Engineer: The target is arsenate reductase from Cytophagales, with this sequence: MVWYKKIFMEKHSKEIKLITHHKKSFDKKAMGYAKLTPNAVQEVNLDETKLTPRMIKEIVDELGIEINDIVDRDSDLFKNEYEGVDLSKDDWLKVLSEKSELLKTPIVLSNNESFIVDTPSRLLEFREKYFKTETK

The starting minibinder is: NPAAEARREILEMIRLMIEGMPKPVQDRVLRLAKERFKENEEFDDEGERRLLREVLRIIEEAEQQ

This is the structural model for those sequences.
């Protein structure tokens, strides 16, 4: 196996990975909350790091979604270059690996639950779940 | 200057956390952040975490009204 267990996942029950585009305001807001518990959160910043096609496949599988559901169809890159383009799953994995701007972010990966933070209410759920546990 | 850069990043995160809240709440949070930066000129993760916890407490108080 080329990578550890599940990609980026730790065995510790309280640890999470937060996959971000750190330049996005919404993702910075999520990181602001995440810094309340620095022992429990590892950021994977896609502005500085690329994911392999295999890692993206594992993320999609962990989220329990289809490959098309992780594509940010509202991004400028998608609208300019990929609107109306029909790609296979394997081709999407390669494209997303090369052009991380097309990935929906932030993504929460944890032992308990993994999900895309795609709304303000999901962000509040993230805050309450991890902050509340930290404070007793 | 790494400390100054860290302060700007944290302040940007704070501004995003309080975005859309009433002006008095935003002003209170920003004043608090500036005071804590004066008290702790060195960048460290513990001071950062304490500031963000104080900010969250103010946010939660505002949300309770």

Analyst: All structures and binding effects here come from computation rather than measurement.

Engineer: Is binding lower or higher after the binder edits I10L, M17R and R49E?

Analyst: Lower, by prediction. Helix 1 gets a reshaped hydrophobic side chain and a new positive charge, while a charge in helix 3 reverses. Neither this design nor the start docks reliably, so contacts cannot explain the drop.

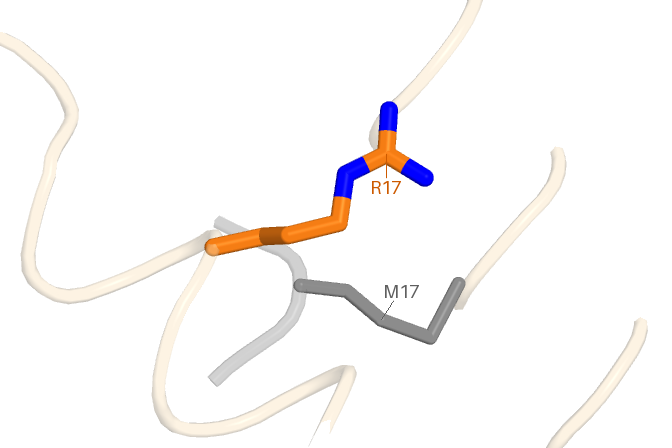
M17R, with the old binder laid onto the new pose and no target residue near enough to draw; close-ups show old side chains gray, new ones orange and target residues blue. Each close-up shows one of several predicted models, with close polar atoms joined by dashes; a bond that most other predictions lack is treated as absent in the text.

Engineer: Would a design with E9D, E48F and E63P bind less well than the incumbent, still the start?

Analyst: Yes, it is predicted to bind less well. An acid in helix 1 shortens, and helix 3 trades two acids for an aromatic ring and a proline. Proline may disturb that helix, but the cause is unresolved.

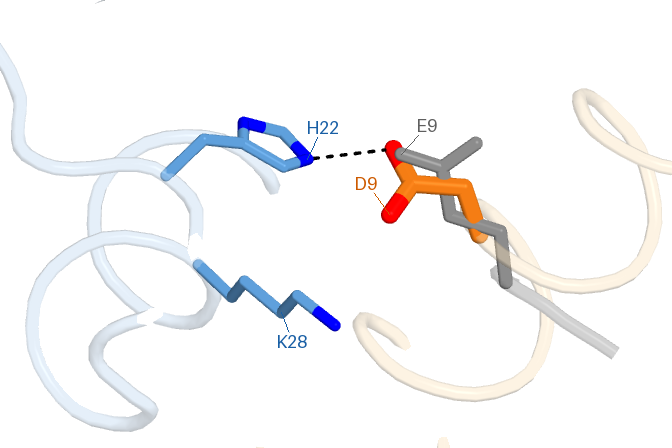
E9D, with target H22 and K28.

Engineer: Where does a design with E48K and E63R land relative to the incumbent?

Analyst: Below it in predicted binding. Both edits turn helix 3 acids positive, which might suit this lysine-rich target poorly, though there is no dependable pose to confirm it.

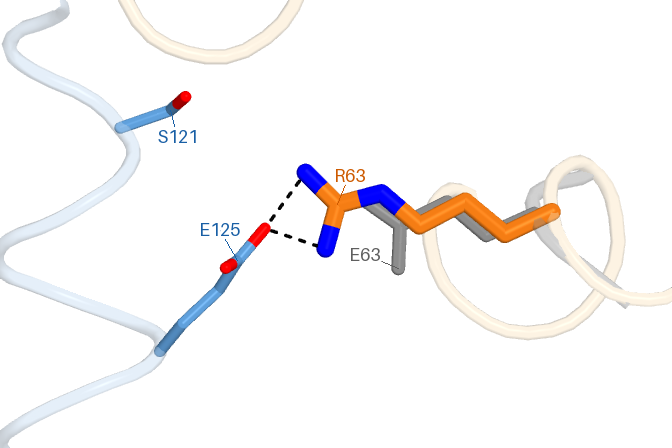
E63R, with target S121 and E125 and the old binder laid onto the new pose.

Engineer: Is L52V likely to gain or lose affinity?

Analyst: It is expected to lose affinity. Valine is shorter than leucine and less favorable in a helix, so helix 3 may suffer. The binder's placement remains uncertain.

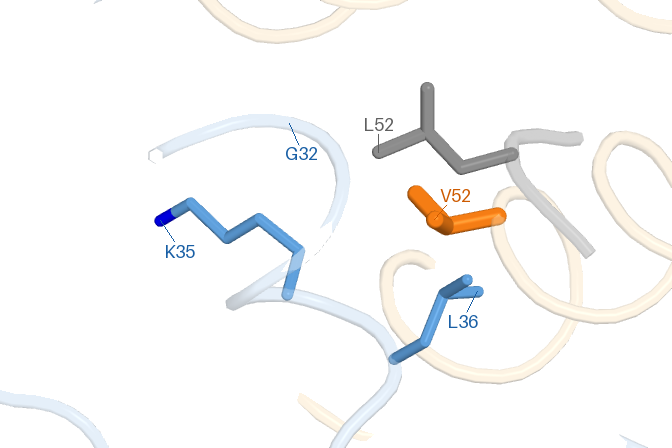
L52V, with target G32, K35 and L36.

Engineer: If the incumbent acquires E9N and E63V, which way does binding move?

Analyst: Downward, the prediction says. Helices 1 and 3 each lose an acid, with no trustworthy contacts to explain the effect. The start remains the incumbent.

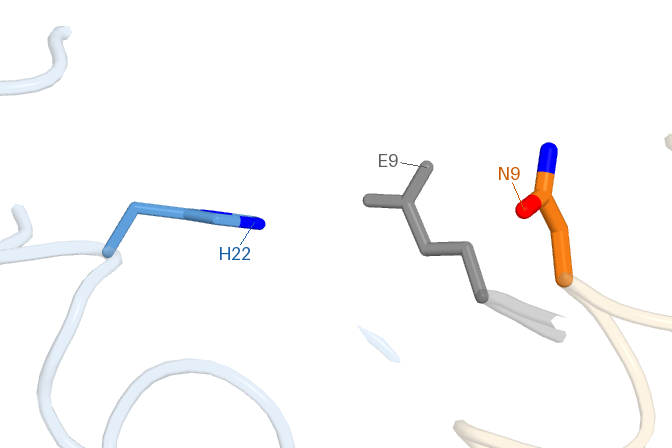
E9N, with target H22.

Engineer: True or false: L16A makes the binder weaker.

Analyst: False, its predicted binding is far stronger. The binder now takes a well-defined position, with A16 in helix 1 against target K28 and K29. Alanine probably lets the helices approach closely where leucine gets in the way. This design becomes the incumbent.

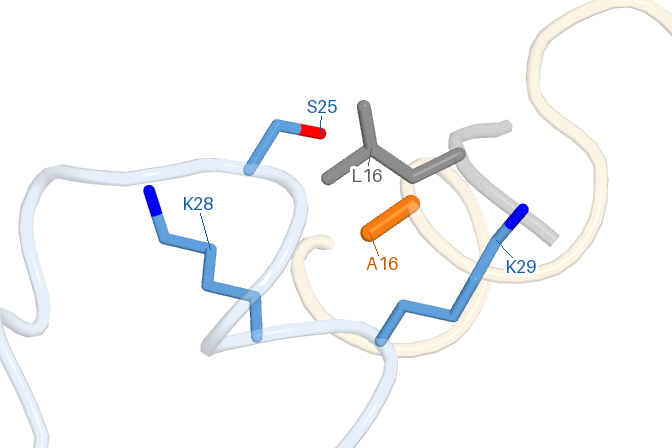
L16A, with target S25, K28 and K29.

Engineer: Is binding lower or higher after adding M21Y and R50K?

Analyst: Higher, as modelled, and both edits carry forward. Neither loop position 21 nor helix 3 position 50 keeps steady contact with the target, before or after. Elsewhere, binder L52 meets target L36, while binder L56 leaves target R127 and F131. A like-charge pairing between binder E60 and target E128 disappears, but another appears between binder R53 and target R127. These mixed shifts do not clearly explain the gain.

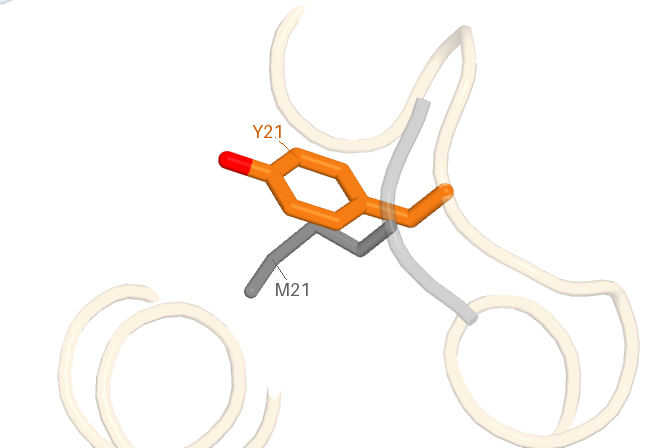
M21Y, with no target residue near enough to draw.

Engineer: Would a design with A16I and I59L bind less well than the incumbent?

Analyst: Yes, far less well by prediction. In the incumbent, A16 nestles against target K28 and K29, while I59 in helix 3 only grazes target Y33. The edited binder has no reliable placement. Renewed bulk at 16 is the likelier cause, though the edits are not separated.

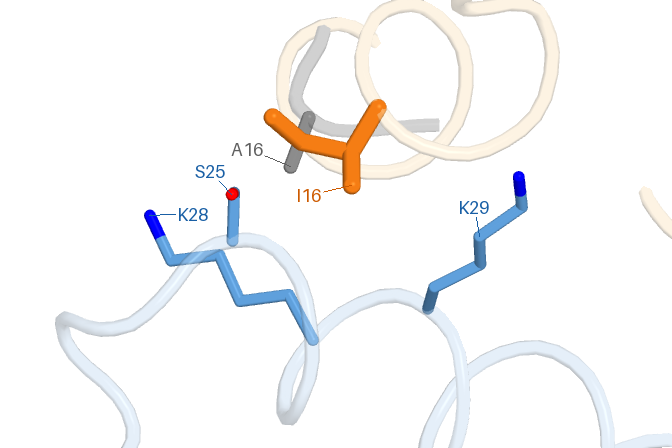
A16I, with target S25, K28 and K29.

Engineer: Where does a design with M17L, G47L and L56M land?

Analyst: Above the incumbent in predicted binding, so it takes over. Binder L17 keeps methionine's contacts with target G32 and Y33 and adds K29. Binder M56 keeps leucine's contact with target L36 and also reaches Y33, R127 and F131, plausibly because it is longer and more flexible. Position 47 in helix 3 makes no lasting contact either way.

Binder R49 also meets target T37, binder R53 hydrogen-bonds to the backbone of target L36 and leaves R127, and binder E63 forms a salt bridge with that arginine. Binder L52 loses target L36. No single edit can take the credit.

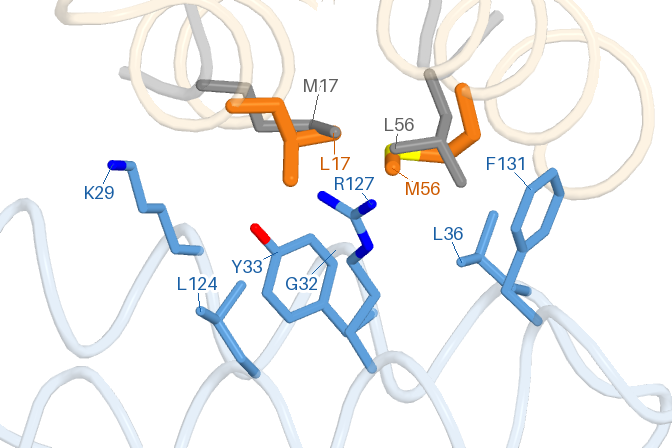
L56M and M17L, with target K29, G32, Y33, L36, R127 and F131.

Engineer: Are E12A, A16L and L17I together likely to gain or lose affinity?

Analyst: They are expected to lose a great deal, and the pose becomes uncertain. In helix 1, E12A removes the acid paired with target K28, A16L restores bulk beside target K28 and K29, and L17I changes the branching against target G32 and Y33. Crowding at 16 fits the earlier designs, but all three could contribute.

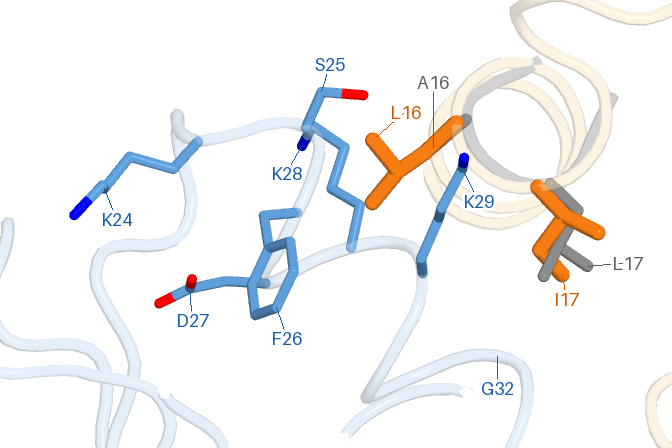
L17I and A16L laid onto the earlier pose, with target residues including S25, K28, K29 and G32.

Engineer: If the incumbent acquires L52D, which way does binding move?

Analyst: Sharply downward in the prediction, with no settled pose. Binder L52 rests against target K35. Although aspartate could in principle pair with lysine, this spot seems to need nonpolar contact with the lysine's hydrocarbon stem.

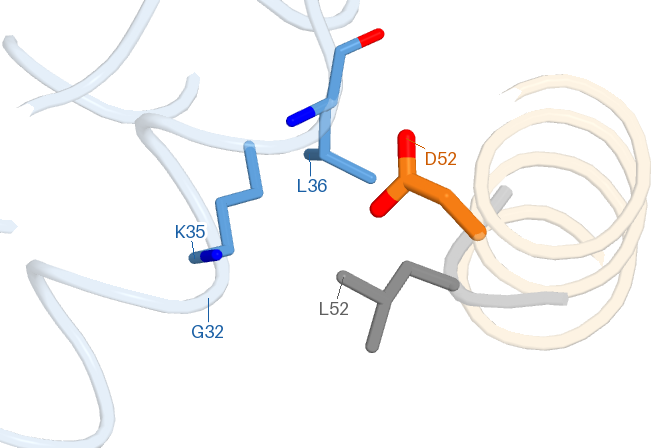
L52D laid onto the earlier pose, with target G32, K35 and L36.

Engineer: True or false: E48Q weakens binding.

Analyst: True, computed binding is far weaker. Binder E48 lies against target K35 and forms a salt bridge with it, whereas glutamine only brushes it. The hydrogen bond from binder E9 to target H22 also goes. Glutamine is about the size of glutamate, so the charge is probably what matters.

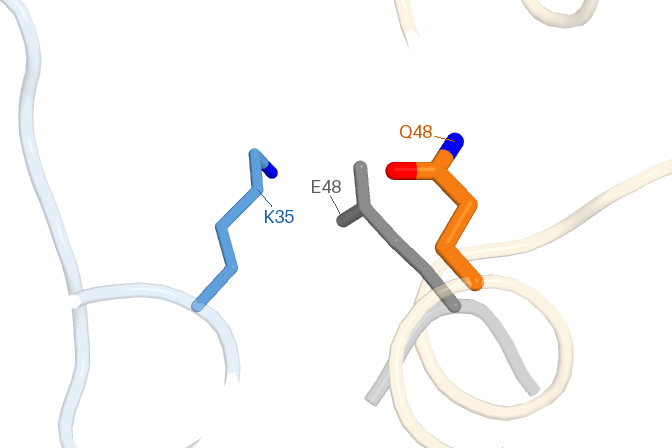
E48Q, with target K35.

Engineer: Is binding lower or higher after E19N, Y21A and L52Y?

Analyst: Much lower, as modelled, and the binder no longer docks reliably. In the incumbent's loop, E19 hydrogen-bonds to target S25 and Y21 skims target R127. Asparagine may fall short of the serine, or tyrosine at 52 may crowd target K35, but the effects cannot be separated.

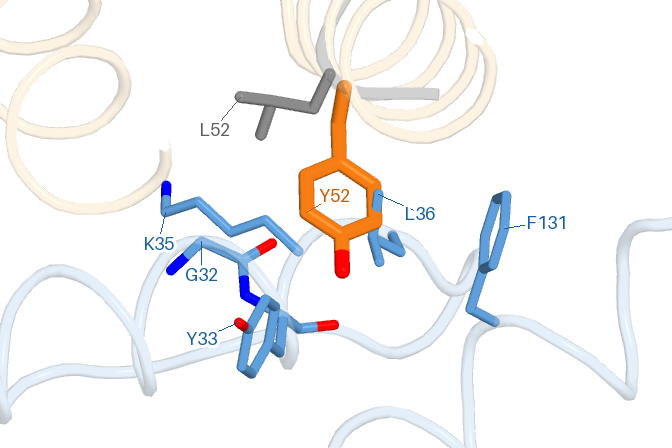
L52Y laid onto the earlier pose, with target G32, Y33, K35, L36 and F131.

Engineer: Would a design with E12L, R49V and E60Q bind less well than the incumbent?

Analyst: Yes, predicted binding falls steeply, leaving no clear pose. E12L removes the salt bridge to target K28. In helix 3, R49V shortens a side chain lying along target L36, T37 and P38, and E60Q neutralizes one touching target F131. Lost charge pairing and lost reach are both plausible causes.

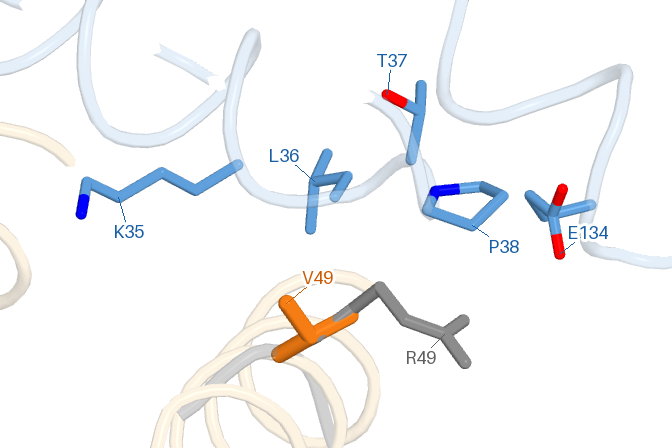
R49V laid onto the earlier pose, with target K35, L36, T37, P38 and E134.

Engineer: Where does E60M land relative to the incumbent?

Analyst: On par in predicted binding, so the incumbent stays. Glutamate and methionine both lean on target F131, suggesting that this contact does not depend on charge.

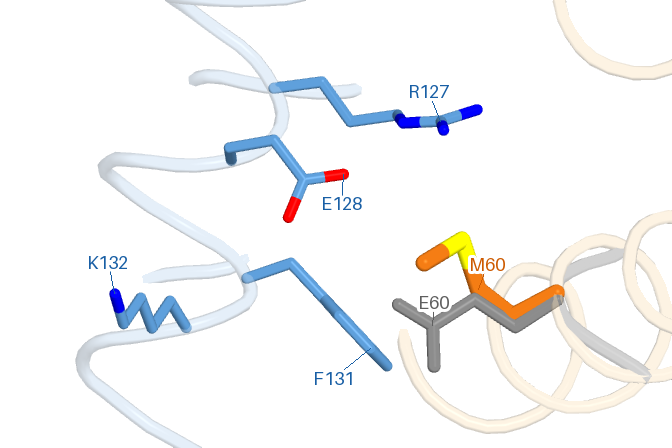
E60M, with target R127, E128, F131 and K132.

Engineer: Is a design with E9L, L17D and E60W likely to gain or lose affinity?

Analyst: A large loss is expected, and its placement is unresolved. Leucine at 9 cannot keep the side-chain hydrogen bond to target H22. Aspartate at 17 puts a charge where leucine fits against target K29, G32 and Y33, and tryptophan at 60 adds bulk beside target F131. Burying that charge is probably costly, though no edit is isolated.

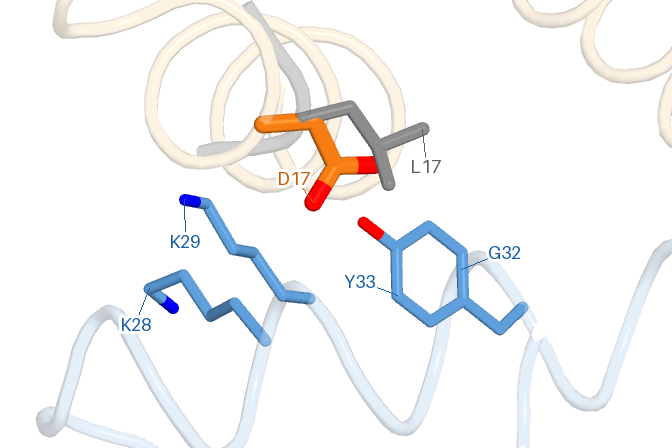
L17D laid onto the earlier pose, with target K28, K29, G32 and Y33.

Engineer: Which design is best overall?

Analyst: The one carrying L16A, M17L, M21Y, G47L, R50K and L56M. It has a confidently modelled interface and is predicted to bind far better than the start. Its sequence is: NPAAEARREILEMIRALIEGYPKPVQDRVLRLAKERFKENEEFDDELERKLLREVMRIIEEAEQQ

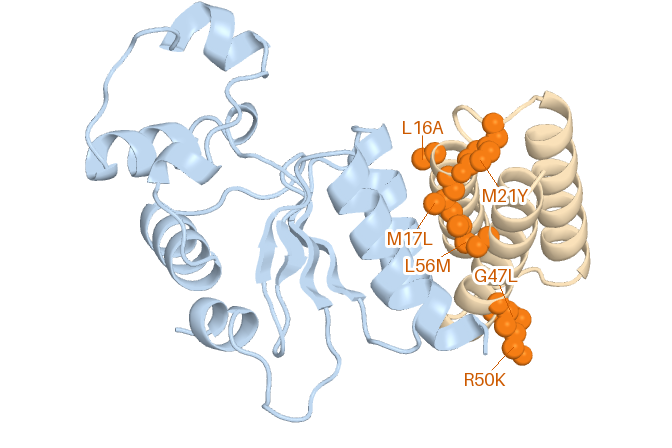
The final complex, with the target pale blue, the binder pale orange and side chains that differ from the start as orange spheres.

Engineer: What does this target want from a binder?

Analyst: The predictions favor helices 1 and 3 fitting closely against the target helix that spans K28 to L36. The clearest preference is for a small side chain, alanine, at binder position 16. The nonpolar center also includes binder M13 against target M31, G32 and K35, L17 against target G32 and Y33, L52 against target K35, and M56 reaching target Y33, L36, R127 and F131.

Around that center, they favor binder acids facing the target's positive charges: E48 with K35 has the most direct support, alongside E12 with K28 and E63 with R127. Binder E9, E19 and R53 supply hydrogen bonds, and R49 lies along target L36 to P38. Position 60 accepts glutamate or methionine.

The predictions disfavor bulk at 16, neutralizing 48, and valine or aspartate at 52. A charge at 17 also looks risky, though that evidence comes only from combined edits.